# Fitting a helical minibinder to a cupin surface

How can a helical protein grip a surface where greasy side chains sit among charges and amides? This site on a bacterial ChrR-like cupin domain-containing protein mixes all three across its strands and loops. A binder must cover the nonpolar groups while leaving the polar ones either a partner or access to water.

Target sequence: MAKKQQEIHEVESIPWRPVENCPGVYEKILNYDPETGSVTRLLKYEPGTRTEEVLVHDFYEEILVLEGTLIDVRKNLVFKKGYYGYRHPGMEHGPYYSPDGMITFEIRTYECKKDKGHGEVESDDRG

Starting minibinder, 74 residues: QNKIVSKERQDLIVVALSMLVSEERALKKAEEYKKKYKNKKLLKKVLKFGKEAKKKGMDPQEVLQELNEIIDAQ

All structures and outcomes here are computed predictions, not measurements. Each candidate is built on, and compared with, the best design so far, called the working design.

## Q1N/Q10F/S18A

The binder's terminal Q1 grazes target K75. In helix 1, Q10 rests against target V73 and R74, and S18 hydrogen-bonds to target Y97. The predicted binding call is essentially no change, so the starting design stays.

F10 spreads over target R50, V73, P95 and Y97, but the serine's hydrogen bond disappears, as does a backbone bond from binder V5 to target R74. Gains and losses may cancel.

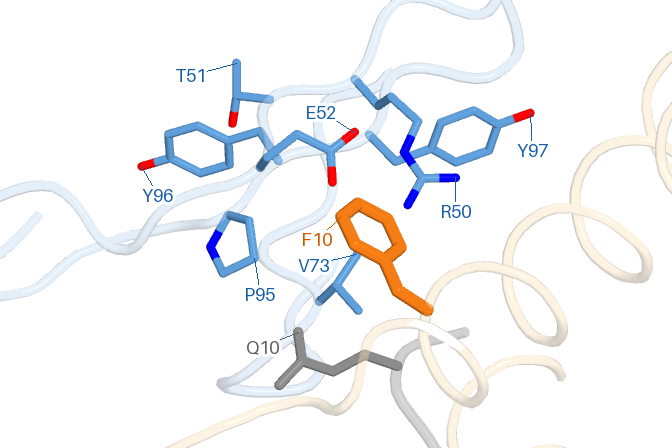
Q10F, with the old side chain gray, the new one orange, and target residues including R50, V73, P95 and Y97 blue. Dashes in these pictures mark polar contacts in a single prediction; the description keeps to bonds found in a majority of the models.

## K3Q

K3, early in binder helix 1, only brushes target R74, K75 and N76. The binder bearing K3Q is predicted to stick about as well as the working design, which is retained. Glutamine brushes the same residues, suggesting that the charge matters little here.

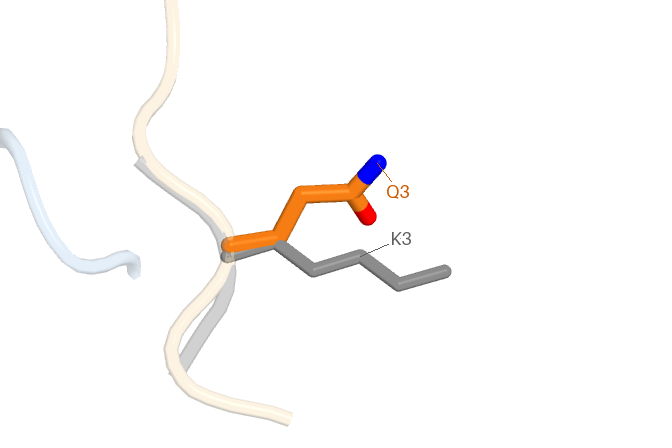
K3Q, with no target residue near enough to draw.

## K7R

Binder K7, in helix 1, lies just within reach of target E52. Given K7R, the model expects binding that is largely unaltered, and the substitution is dropped.

Arginine forms a salt bridge and a backbone hydrogen bond with target E52, but also approaches the target's positive R50. Repulsion may offset the attraction.

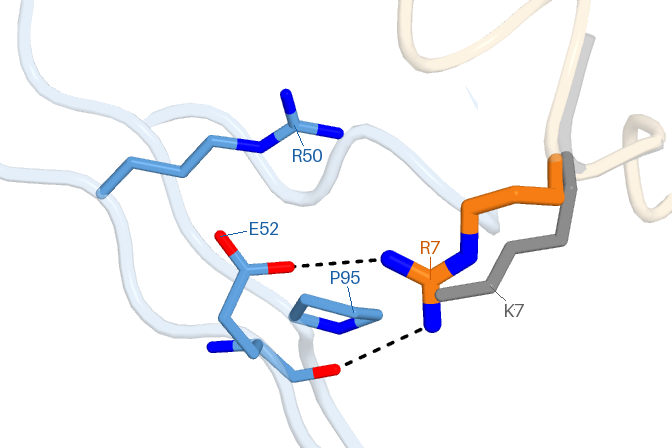
K7R beside target R50, E52 and P95.

## K3Q/R9Q/Q10F

In helix 1, binder K3 skims target R74 through N76, R9 has no steady partner, and Q10 contacts target V73 and R74. Introduced together, these substitutions are a predicted setback for binding and are discarded.

F10 again covers the patch around target V73, while binder I4 and the V5 backbone again release target R74. Those changes resemble the first candidate's, so the contacts do not clearly explain the decline.

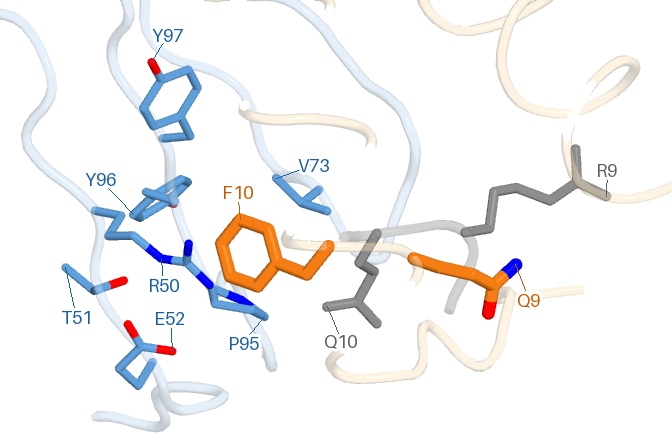
Q10F and R9Q, with target residues including R50, V73, P95 and Y97.

## P60L

P60, in binder helix 4, sits against target T69. With P60L, this is likely a poorer binder than the working design, so proline stays.

Leucine contacts target V78 instead, and binder I4 and V5 lose their hold on target R74. Proline's rigid ring may help set how the helices meet the surface.

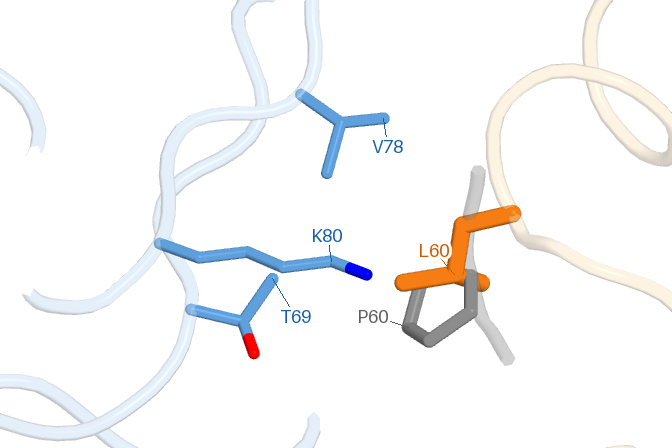
P60L among target T69, V78 and K80.

## V5N/D11Q/L17Y

Along helix 1, binder V5 contacts target R74 and N76, D11 forms a salt bridge with target R50, and L17 lies on target I71 and Y97. The computed binding call is a large loss, and none is kept.

The binder cannot be placed reliably. Removing a charge pair while making nonpolar contacts more polar could be costly, but the effects cannot be separated.

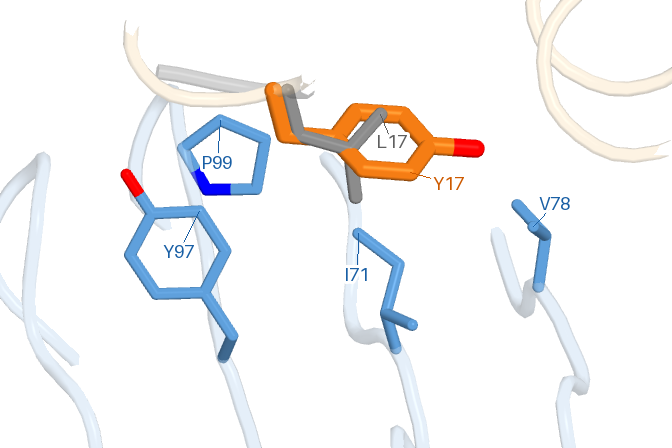
L17Y, overlaid on the earlier pose, with target I71, V78, Y97 and P99.

## Q10F/K29Y/Q65N

Binder Q10 leans on target V73 and R74, whereas K29 in helix 2 and Q65 in helix 4 lack steady contacts. This candidate is predicted to stick better than the working design and replaces it.

F10 covers target R50, V73 and P95, Y29 grazes target G48 and Y97, and N65 hydrogen-bonds to target N76. Elsewhere, binder D59 pairs with target K80, and binder R25 bonds to the backbone of target P99. Earlier candidates containing Q10F brought no gain, so the benefit may depend on the combination.

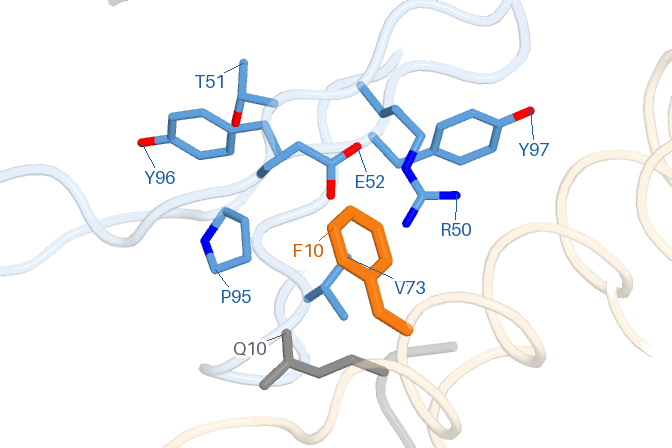
Q10F facing target R50, V73, P95 and their neighbours.

## K7Y/Q61F/L64T

Binder K7 has no steady contact. In helix 4, Q61 hydrogen-bonds to the backbone of target N76 and V78, and L64 nestles against those same residues. Given these substitutions, the model expects greatly diminished binding, so they are set aside.

No dependable pose emerges. Phenylalanine cannot supply glutamine's hydrogen bonds, and threonine offers less nonpolar surface than leucine, so helix 4 may lose its seat on the strand.

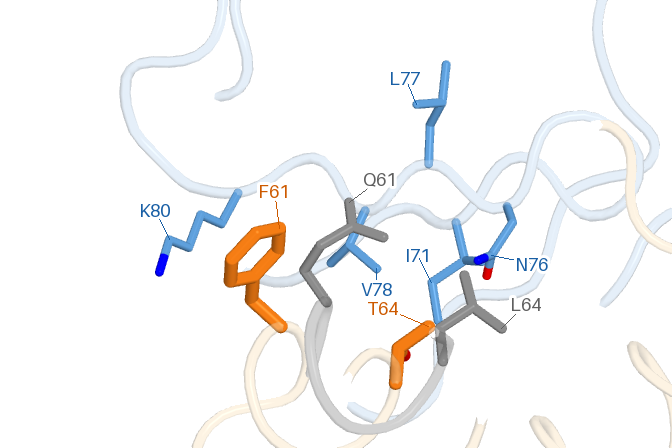
Q61F and L64T near target N76, L77 and V78.

## N2T/R25I/L64A

Binder N2, in helix 1, touches target R74 and K75. R25, in helix 2, meets target G48 and bonds to the P99 backbone, while binder L64 covers target N76 and V78. Introduced into this binder, the trio is a severe predicted setback and is not kept.

The placement is too uncertain to read contacts. Losing arginine's hydrogen bond or leucine's bulk could each contribute.

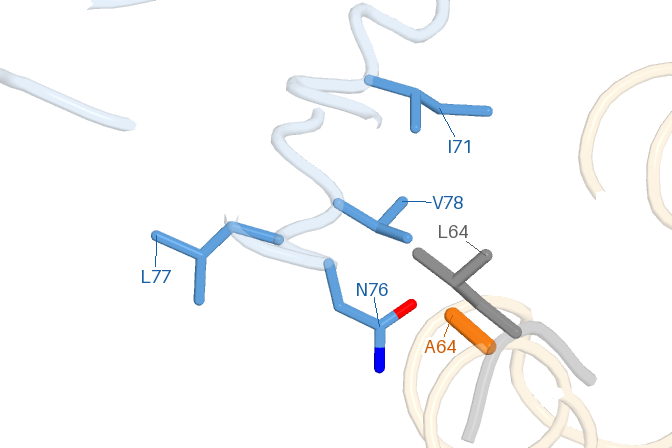
L64A opposite target I71, N76, L77 and V78.

## L17F

From binder helix 1, L17 presses on target I71 and Y97. L17F likely makes a better binder than the working design and is carried forward.

Phenylalanine keeps both partners and reaches target P99, while binder L64 gains contact with target L77. Here a single substitution earns the credit, probably because its flat, larger ring fills this nonpolar patch more completely.

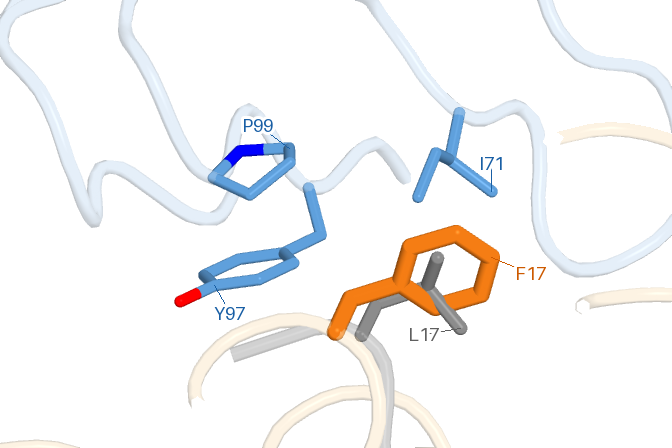
L17F with target I71, Y97 and P99.

## K3R/F10Y/N65E

Binder K3 now rests on target R74, F10 covers target R50, V73 and P95, and N65 only grazes target N76. The predicted binding call is no real change, and the working design stands.

R3 makes a backbone bond with target R74, Y10 adds hydrogen bonds to the backbone of target T51 and Y96, and E65 has no steady partner. New hydrogen bonds replace bonds to water, which may explain the lack of gain.

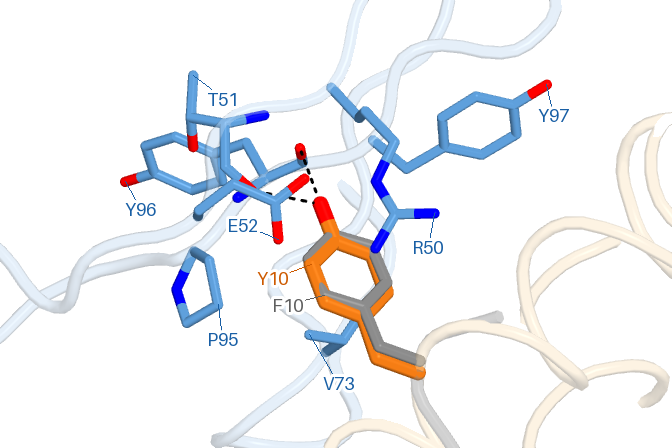
F10Y with target residues including R50, T51, V73 and Y96.

## F10V/Q61T/L64Y

Binder F10 occupies the patch around target V73, while Q61 and L64 hold the target strand from N76 to V78. The binder bearing these substitutions is predicted to stick far worse than the working design and is rejected.

It finds no trustworthy pose. Threonine may be too short for glutamine's backbone bonds, and tyrosine may crowd the strand, though neither is tested alone.

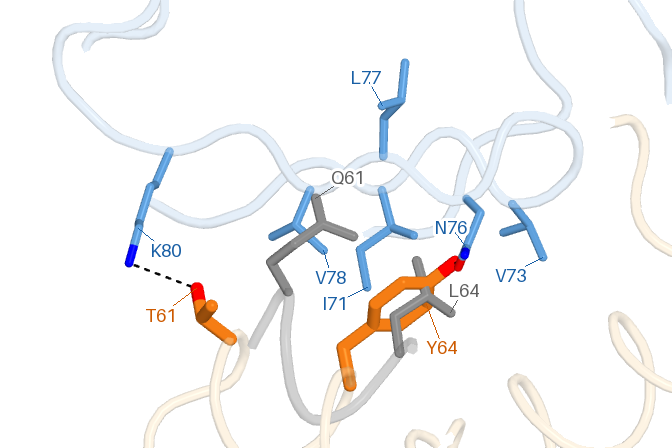
L64Y and Q61T along target N76, L77 and V78.

## K3Q/S22D

Binder K3 lies against target R74, and S22, in a binder loop, makes no steady contact. Given K3Q/S22D, the model expects improved binding, and both join the working design.

Q3 forms a backbone-to-backbone hydrogen bond with target R74 and also bonds to target N76. D22 has no steady partner. Since K3Q alone was neutral in the starting design, the gain may reflect the changed background or an indirect effect of D22.

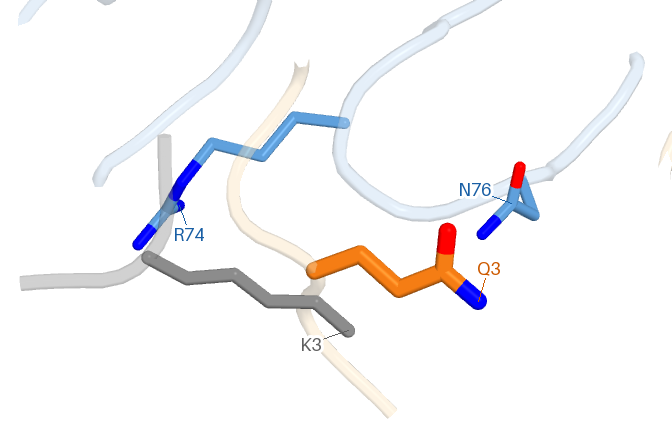
K3Q near target R74 and N76, with the old binder overlaid on the new pose.

## I4E

Binder I4, in helix 1, no longer touches the target consistently. Introduced here, I4E is predicted to be neutral for binding and is not adopted. Glutamate finds no partner either, as would suit a position facing solvent.

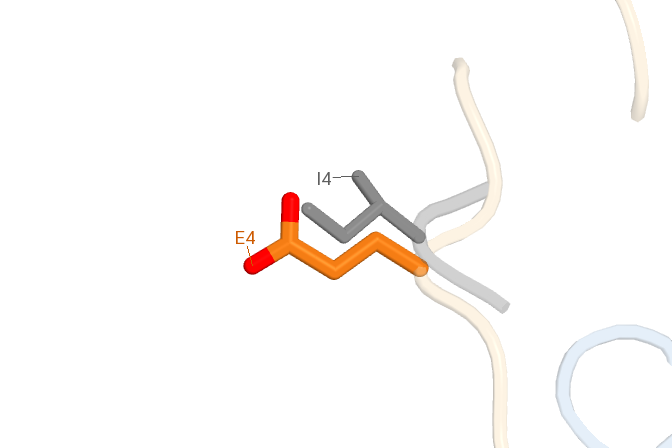
I4E, with no target residue in drawing range.

## I4E/F10P/V15I

In helix 1, binder I4 and V15 lack steady contacts, while F10 spans target R50, V73 and P95. This candidate is likely a better binder than the working design, and all three substitutions are kept.

P10 touches only target V73. Binder V5 loses its packing and K7 a salt bridge to target E52, but binder R9 and I13 settle against target N76, with I13 also reaching target I71. Proline often disturbs helices and may reseat this one favorably, although its contribution is not isolated.

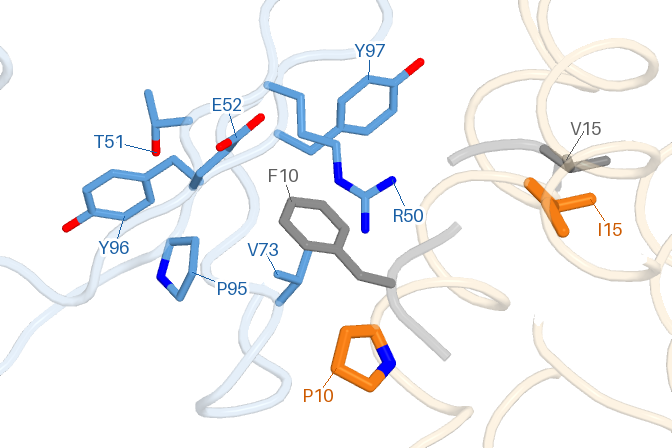
F10P and V15I, with target residues including R50, V73, P95 and Y97.

## I13N

I13, in binder helix 1, now lies across target I71, V73 and N76. I13N likely gives a poorer binder than the working design, so isoleucine remains.

Asparagine hydrogen-bonds to target N76 but gives up the packing. The polar bond apparently cannot repay the lost cover over target I71 and V73.

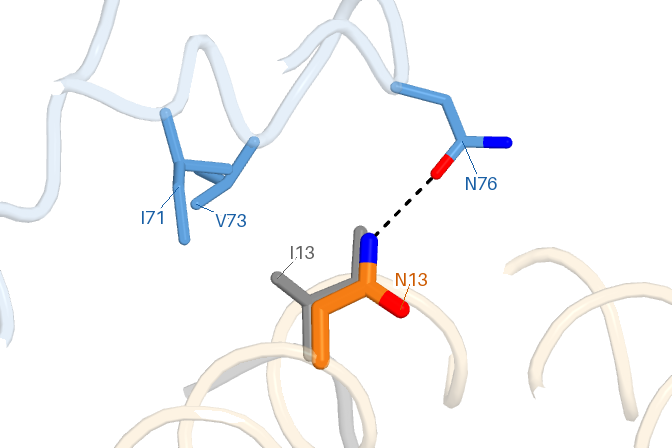
I13N beside target I71, V73 and N76.

## F17W/L64F

Binder F17 contacts target I71 and P99, and binder L64 sits on target N76, L77 and V78. The computed binding call for enlarging both is a large loss, and neither is kept.

Both rings retain those partners, and W17 adds target V78. However, binder Q61 stops packing against that valine, and binder D59 loses its salt bridge with target K80. The combined bulk may displace neighbouring contacts.

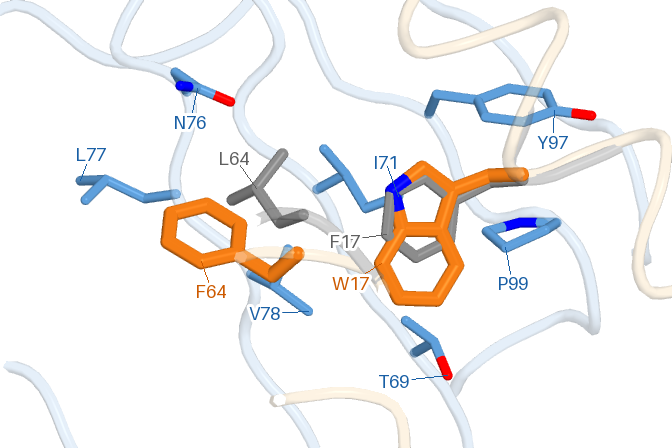
F17W and L64F, with target residues including I71, N76, V78 and P99.

## S18D/R25K/L64G

Binder S18 and R25 both hydrogen-bond to target Y97, with R25 also engaging target G48 and the P99 backbone. Binder L64 covers target N76 through V78. This candidate is predicted to stick far worse than the working design, which stays.

No reliable arrangement is found. Glycine removes a packing side chain and tends to loosen helices, while the other substitutions may disrupt the bonds around target Y97.

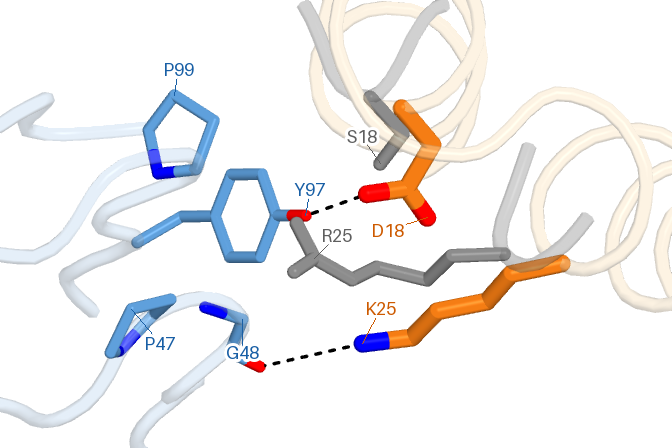
R25K and S18D near target P47, G48, Y97 and P99.

## The resulting design

The best design overall is the one completed by I4E/F10P/V15I. Relative to the start it carries K3Q/I4E/Q10P/V15I/L17F/S22D/K29Y/Q65N, and it is predicted to bind far better, with a confidently modelled interface.

Final sequence: QNQEVSKERPDLIVIAFSMLVDEERALKYAEEYKKKYKNKKLLKKVLKFGKEAKKKGMDPQEVLNELNEIIDAQ

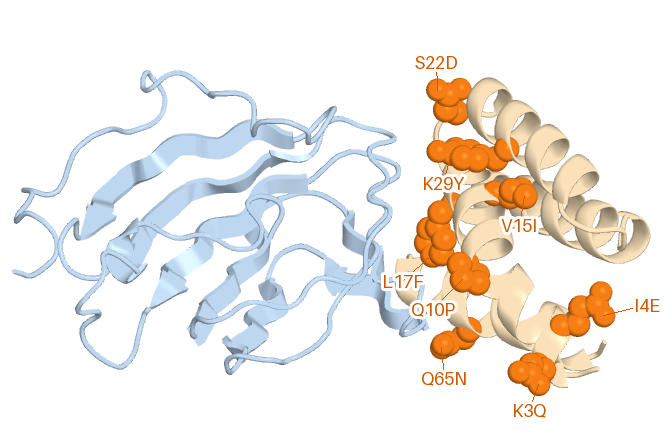
The final complex, with the target pale blue, the binder pale orange, and side chains that differ from the start as orange spheres.

## What this target wants from a binder

The predictions favor a closely fitted nonpolar centre: binder I13 over target I71 and V73, F17 against target I71 and P99, and L64 along target N76 to V78. Binder V14 and V21 extend this cover to target Y97 and P99. Position 10 need not be aromatic, since compact proline also serves.

Around that centre, the favored design pairs its polar groups. Binder D11 and D59 meet target R50 and K80, binder S18 and R25 bond to target Y97, and binder N68 bonds to target N76. R25 also reaches the target's P99 backbone, while binder Q61 rests on target V78.

The predictions argue against asparagine at binder position 13 and leucine at 60. Every candidate that replaces L64, with something smaller or larger, fares far worse, though always alongside other substitutions. Extra bulk or an added hydrogen bond is no guarantee of better predicted binding, particularly when it costs existing packing.